Researcher: A binder at this site on ferrous iron transport protein A, from Desulfovibrionaceae, has to cover hydrophobic side chains on a set of strands while accommodating polar backbone groups and charged loops.

The target sequence is: MSFRKTLRTVGAGENAFVVAVDAGWKARTRLESLGIIPGVEIDVLNNGGGPLIVSVGEGRIMVERGIAEKVLVA

The starting minibinder, of 86 residues, is: SKKEAKLEFLYELAIDFVKEFKKRFGDKKEVLKLFGKYWLKIYKEVEKVFSDEDFKKYAEKKEEMMKVAKKFREKNFKKIKKELKQ

A model of the two together, with the target as the first chain:
Amino acid sequence: MSFRKTLRTVGAGENAFVVAVDAGWKARTRLESLGIIPGVEIDVLNNGGGPLIVSVGEGRIMVERGIAEKVLVA
Amino acid sequence: SKKEAKLEFLYELAIDFVKEFKKRFGDKKEVLKLFGKYWLKIYKEVEKVFSDEDFKKYAEKKEEMMKVAKKFREKNFKKIKKELKQ
């Protein structure tokens, strides 16, 4: 079993490349509406234990930790 | 499970393809954005071509499936090469 990195583990000041979204249709649709899809680069602005604050494109969005666990990154 | 196999396959592809992309085209930020664009295309091709049955047999079929995905990579990397030539 290989270890896969998720958005939840990406620290502030780091970035991540979205590989896949491991979520049901409801969570995936929400993430897609925010621009979080395979191939997108996400810059993490804050990850201090609460929701993540990330920059996607020109927008800043808040991503709950449970949802961030579903975003596989490299 | 088939879901775990699919995620493992996609993750291994992404790591391998990013490494190959950087080797061929470099790692400047603007160039890496092109990888992201074409990763989405490769991702969609994988979902279209491989069935749940293929992923149920992933341990047996991994090498074969990886070979097919590398053909998707080469097709898309040709488009990237053309795009970078302008």
């Amino acid at each position: 079993m290989s270890f896969r990195k998720t958005l939840r583990t990406v620290g502030a000041g780091e970035n991540a490349f979205v590989v896949a979204v491991d979520a049901g249709w409801k969570a995936r649709t929400r993430l897609e509406s925010l621009g979080i899809i395979p191939g997108v680069e996400i810059d993490v602005l804050n990850n201090g234990g609460g929701p993540l604050i990330v920059s996607v494109g020109e927008g800043r969005i808040m991503v709950e930790r449970g949802i961030a666990e579903k975003v596989l990154v490299a | 499970s088939k879901k775990e196999a699919k995620l493992e396959f996609l993750y291994e592809l992404a790591i391998d393809f990013v490494k190959e992309f950087k080797k061929r085209f470099g790692d400047k930020k603007e160039v890496l954005k092109l990888f992201g664009k074409y990763w989405l295309k490769i991702y969609k091709e994988v979902e279209k071509v491989f069935s749940d049955e293929d992923f149920k047999k992933y341990a047996e079929k991994k090498e074969e499936m990886m070979k097919v995905a590398k053909k998707f990579r080469e097709k898309n990397f040709k488009k990237i090469k053309k795009e970078l030539k302008q």

How do they meet?

Modeller: All structures and binding effects here are computed rather than measured. On binder helix 1, Lys3 and Glu4 form salt bridges with target Asp22 and Arg4 respectively, Leu7 rests against target Arg4, Asp22 and Leu72, and Tyr11 and Ala14 cover target Val19. On helix 2, Phe35, Trp39, Leu40 and Tyr43 spread over the target surface around Phe17, Val19 and Pro38. This design is the current lead.

Researcher: How does the W39Y mutant fare against it?

Modeller: It is predicted to fare far worse. Binder Trp39 lies against target Phe17, Val19, Pro38 and Gly39, and hydrogen-bonds to the Val19 backbone. With tyrosine, no reliable binding arrangement emerges. Its smaller ring probably cannot match the indole's combination of broad surface and well-placed donor.

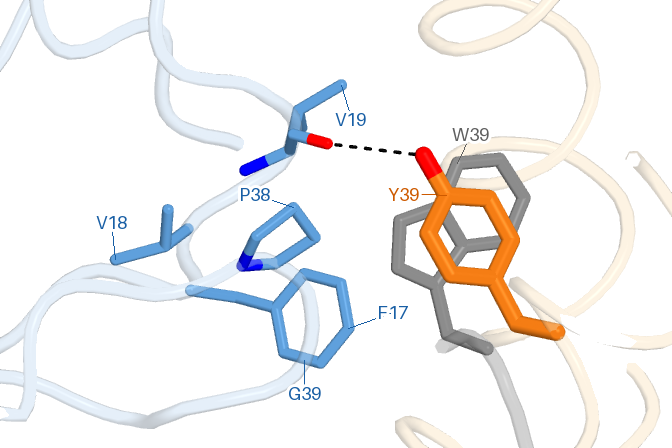
W39Y, with the old side chain gray, the new one orange, and target Phe17, Val19, Pro38 and Gly39 among the blue residues. Only one of the repeated predictions is pictured each time, with dashes for its possible hydrogen bonds; only those that persist from model to model count as bonds in the text.

Researcher: Is K3N/Y43W a stronger binder than the current lead?

Modeller: No, it is predicted to be far weaker. Binder Lys3 pairs with target Asp22, and Tyr43 covers target Ala20 and Pro38. The mutant cannot be placed with confidence, and either the lost charge or the bulkier ring could be responsible.

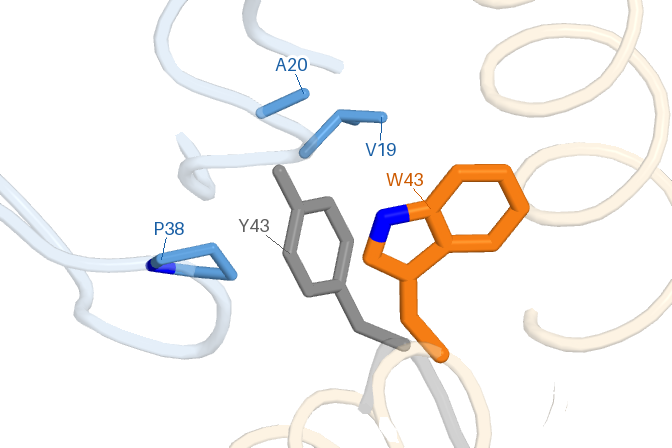
Y43W laid onto the lead's pose, beside target Val19, Ala20 and Pro38.

Researcher: Is binding lower or higher after F35M/G36S?

Modeller: Neither; predicted binding is essentially the same. On helix 2, methionine keeps phenylalanine's contact with target Phe17. Serine replaces a glycine that only grazes the target, touching target Gly39 and hydrogen-bonding to its backbone. Binder Val18 also reaches target Phe17, but these additions bring no clear benefit, and neither change is kept.

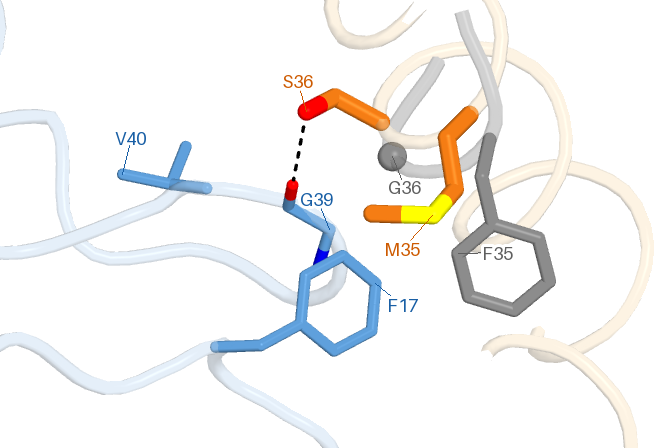
F35M/G36S with target Phe17, Gly39 and Val40.

Researcher: Does K3Y/E8P weaken or strengthen the grip?

Modeller: It greatly weakens the predicted grip, leaving no dependable pose. Tyrosine cannot reproduce the salt bridge to target Asp22. Binder Glu8 only brushes target Ser2 and Arg4, but proline lacks a backbone NH and may disrupt helix 1. Either change could explain the loss.

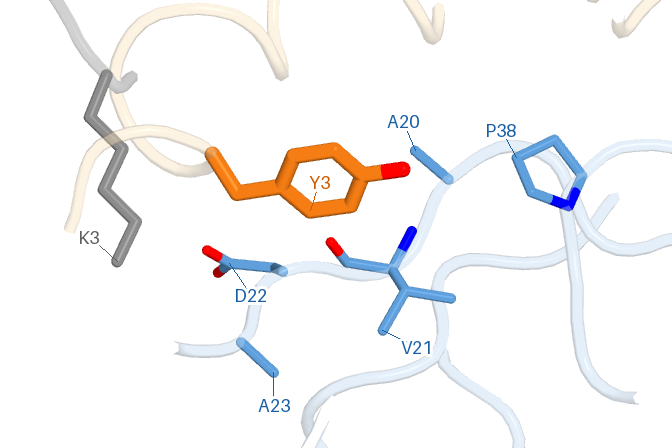
K3Y laid onto the lead's pose, near target Ala20, Asp22 and Ala23.

Researcher: Would W39F bind less well than the current lead?

Modeller: Yes, far less well in the prediction, and its placement is uncertain. Phenylalanine stays aromatic, but is smaller than tryptophan and has no side-chain donor for the backbone of target Val19. A ring alone appears insufficient.

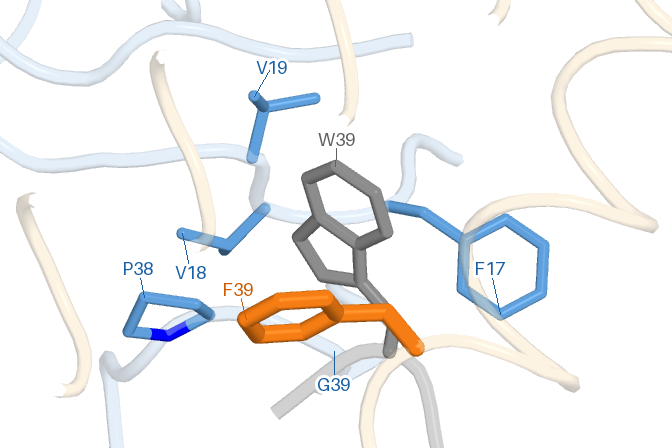
W39F with target Phe17, Val19, Pro38 and Gly39.

Researcher: How does G36T/W39I compare?

Modeller: It is predicted to do far worse, with no convincing complex. Isoleucine gives up the indole's flat face and hydrogen bond, while threonine adds bulk close to target Gly39. Both are beta-branched, which may also unsettle helix 2.

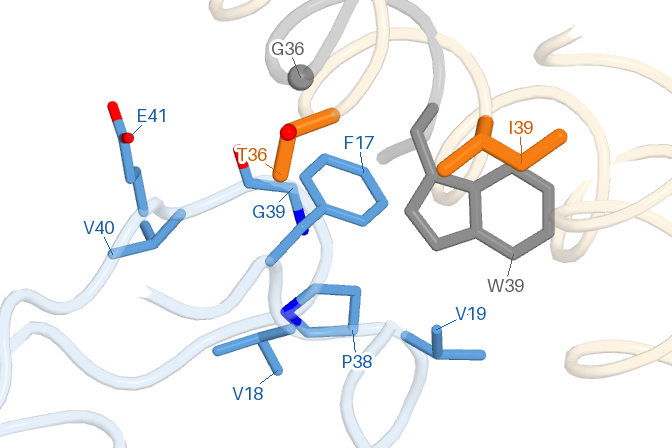
G36T/W39I laid onto the lead's pose, with target Phe17, Val19, Pro38 and Gly39.

Researcher: Is Y11H/A14E a stronger binder?

Modeller: No, its computed binding is far weaker, and its pose is unresolved. Binder Tyr11 contacts target Arg4 and Val19 and hydrogen-bonds to the Val73 backbone. Histidine may be too short for that, while glutamate at binder position 14 would put charge against hydrophobic Val19. Their effects cannot be separated.

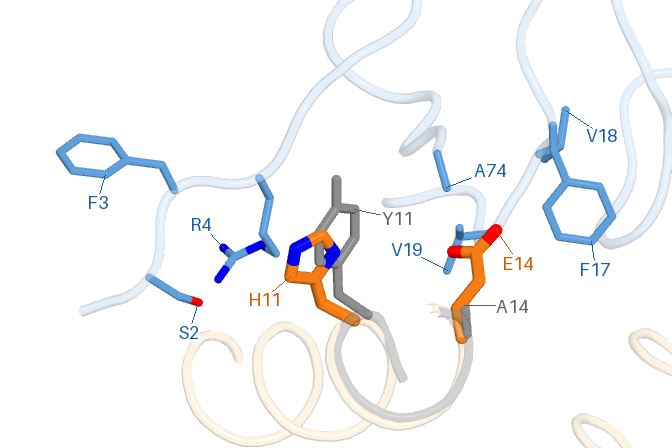
Y11H/A14E laid onto the lead's pose, with target Arg4, Phe17, Val19 and Ala74.

Researcher: Is binding lower or higher after E8M/W39Q?

Modeller: It is predicted to be much lower, with no trustworthy placement. Methionine removes a charge at the interface edge, near target Arg4. Glutamine can donate a hydrogen bond but lacks tryptophan's hydrophobic face, and the single changes at binder position 39 make it the likelier cause.

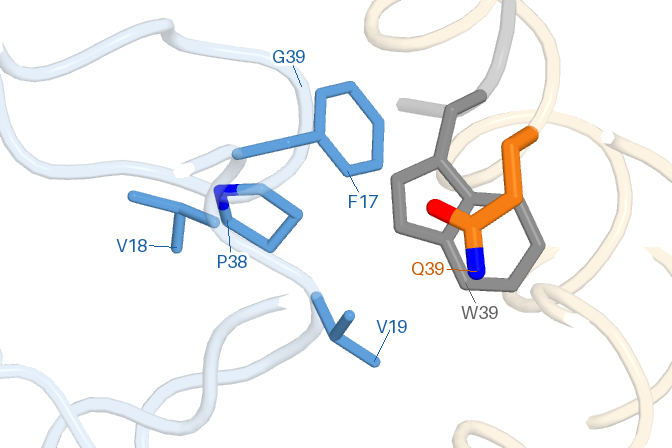
W39Q laid onto the lead's pose, with target Phe17, Val19, Pro38 and Gly39.

Researcher: Does L40Y weaken or strengthen the grip?

Modeller: It strengthens the predicted grip. On helix 2, Leu40 touches target Pro38, whereas tyrosine reaches both Ile37 and Pro38. The longer, flat side chain probably covers this hydrophobic loop more fully. This mutant becomes the current lead.

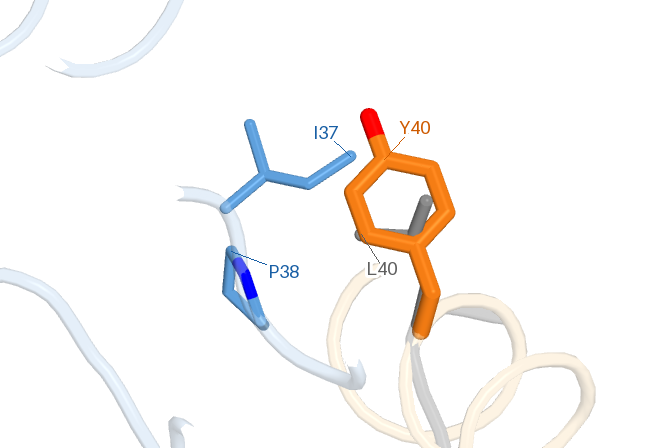
L40Y with target Ile37 and Pro38.

Researcher: Would adding E8D/F21T make it bind less well?

Modeller: Yes, it is expected to bind less well. Where binder Glu8 skims target Arg4, aspartate forms a salt bridge with it and a hydrogen bond to target Ser2. Binder Lys29 also pairs with target Asp43. These gains do not explain the decline. Position 21 on helix 1 has no persistent target contact in either design, so losing phenylalanine may instead harm the binder's own packing.

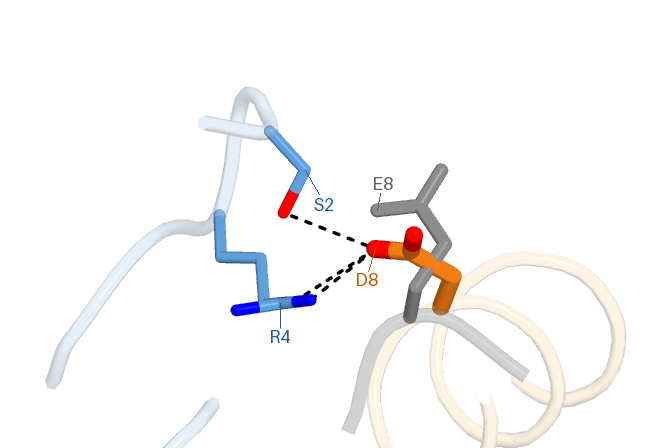
E8D with target Ser2 and Arg4.

Researcher: How does Y11E fare against the current lead?

Modeller: It is predicted to fare worse. Glutamate hydrogen-bonds to target Ser2, but gives up tyrosine's packing against target Arg4 and Val19 and its bond to the Val73 backbone. New polar links from binder Tyr43 and Glu47 to target Arg28 apparently do not compensate.

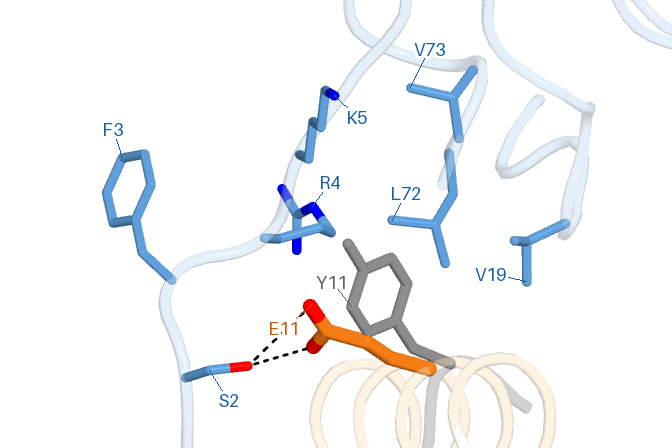
Y11E with target Ser2, Arg4, Val19 and Val73.

Researcher: Is K37S a stronger binder?

Modeller: No, it is modelled as far weaker. Neither lysine nor serine at this helix 2 position makes lasting contact with the target, so the contacts leave this unexplained. Serine's lower helix propensity is one possibility.

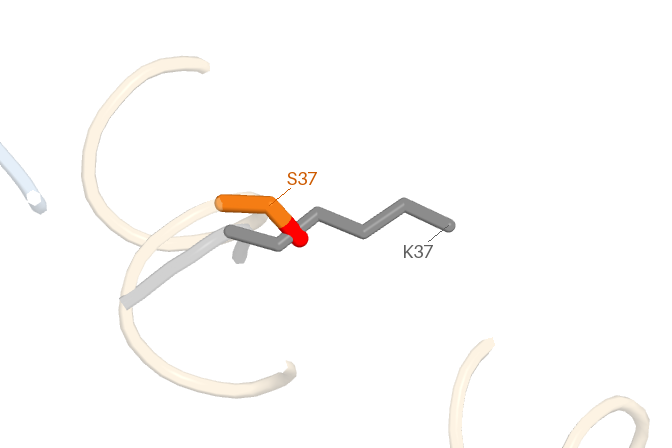
K37S, with no target residue near enough to draw.

Researcher: Is binding lower or higher after L32M?

Modeller: Neither; computed binding is about the same. On helix 2, neither the old nor the new hydrophobic side chain consistently engages the target. The current lead still carries only L40Y.

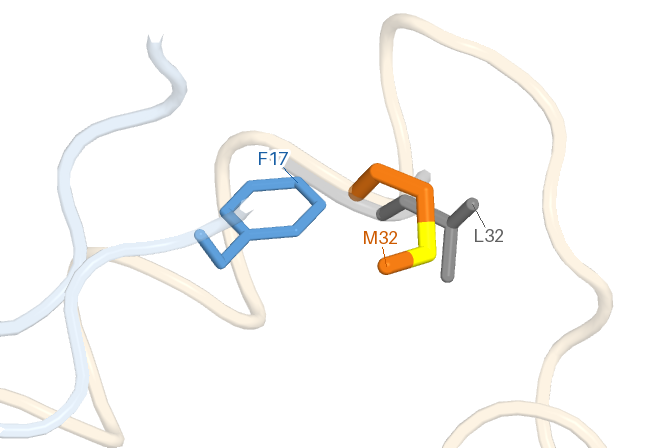
L32M with target Phe17.

Researcher: Does L10F/Y11F weaken or strengthen the grip?

Modeller: It sharply weakens the modelled grip. Position 10 on helix 1 makes only glancing contact either way. Binder Phe11 rests on target Val19, Val73 and Ala74, but lacks the hydroxyl for a backbone hydrogen bond. Binder Lys3 gains packing against target Asp22, and Glu47 a salt bridge to target Arg28. The missing hydroxyl or the bulk at position 10 may outweigh these.

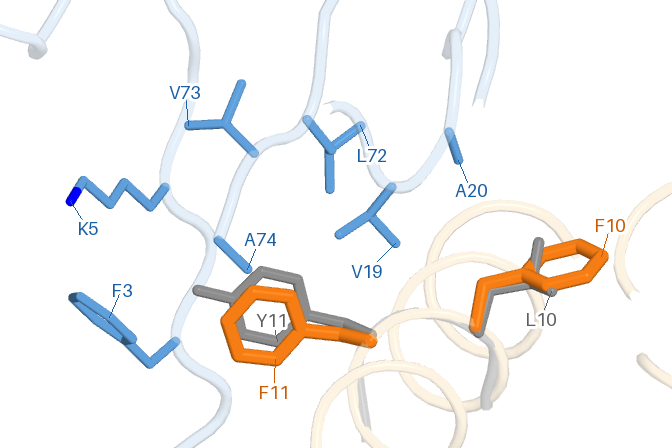
L10F/Y11F with target Val19, Ala20, Val73 and Ala74.

Researcher: Would L10W bind less well?

Modeller: Yes, less well according to the prediction. Leucine only grazes target Val19 and Ala20, while tryptophan settles against Ala20. However, binder Lys3 loses its salt bridge to target Asp22, and Tyr11 its packing on target Val19. Target Arg28 pairs with binder Glu47 but also comes near the like charge of binder Lys44. The large ring may shift the binder's seating.

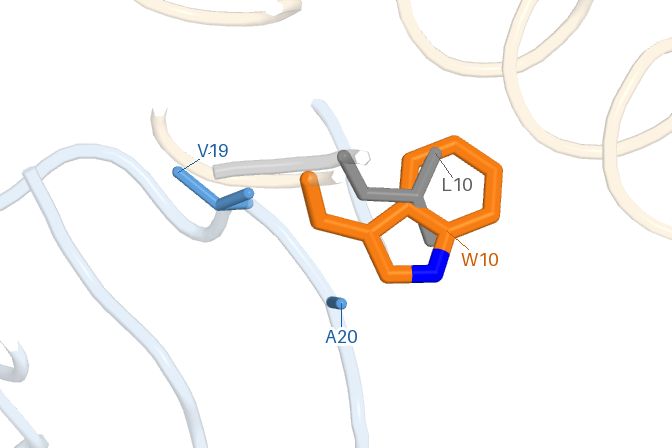
L10W with target Val19 and Ala20.

Researcher: How does E4S/L32M fare?

Modeller: It is predicted to fare far better, and becomes the current lead. Serine gives up binder Glu4's salt bridge, only brushing target Arg4, while Met32 now lies against target Phe17. Binder Tyr11 loses its links to target Val19 and Val73, and Tyr40 its contact with target Ile37, so contacts alone explain the gain poorly. Since L32M alone makes little difference, the benefit presumably comes from E4S or from the combination.

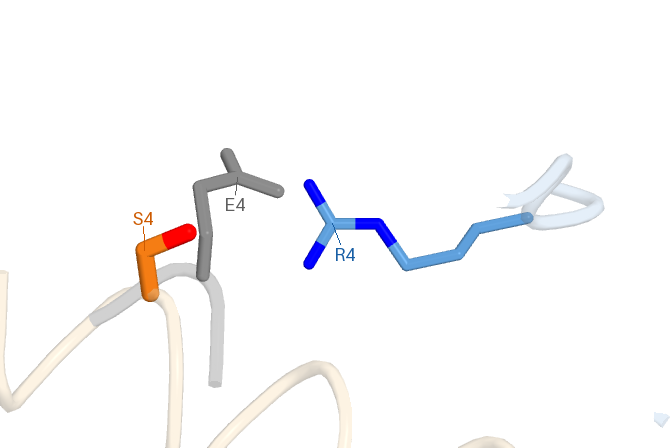
E4S with target Arg4.

Researcher: Which design is best overall?

Modeller: E4S/L32M/L40Y, which has a confidently modelled interface and is predicted to bind far better than the start.

Its sequence is: SKKSAKLEFLYELAIDFVKEFKKRFGDKKEVMKLFGKYWYKIYKEVEKVFSDEDFKKYAEKKEEMMKVAKKFREKNFKKIKKELKQ

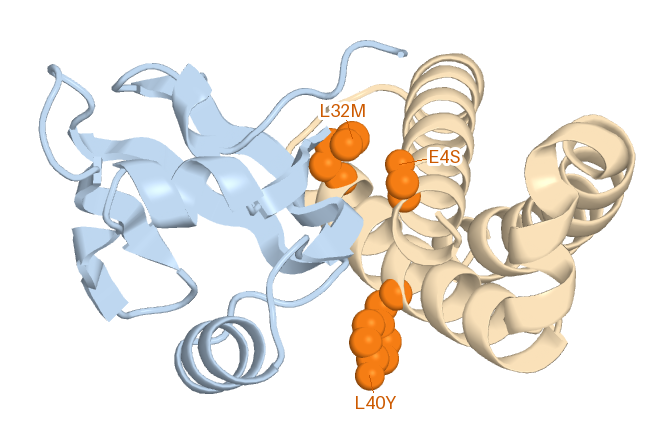
The final complex, with the target pale blue, the binder pale orange and the E4S/L32M/L40Y side chains as orange spheres.

Researcher: What does this target want from a binder?

Modeller: The predictions favor hydrophobic cover combined with hydrogen bonds to the target's backbone. Binder Trp39 supplies both at target Val19, and neither tyrosine nor phenylalanine substitutes for it. Tyrosine is favored at binder position 11, where it ends up against target Arg4 and Lys5, bonded to the Lys5 backbone. Binder Tyr40 and Tyr43 cover target Pro38, while Phe35 and Met32 cover target Phe17, the methionine being favored alongside Ser4.

The best design also keeps hydrophobic Leu7 against target Leu72 and small Ala14 against target Val19, with Ile15 on target Ala74. Its Lys3 and Lys29 pair with target Asp22 and Glu41.

The predictions argue against replacing binder Trp39, or putting glutamate at position 11, tryptophan at 10 or serine at 37. Proline at 8, charge at 14 and loss of Phe21 are suspect, though seen only in paired changes. Extra salt bridges alone are a poor guide to predicted binding here.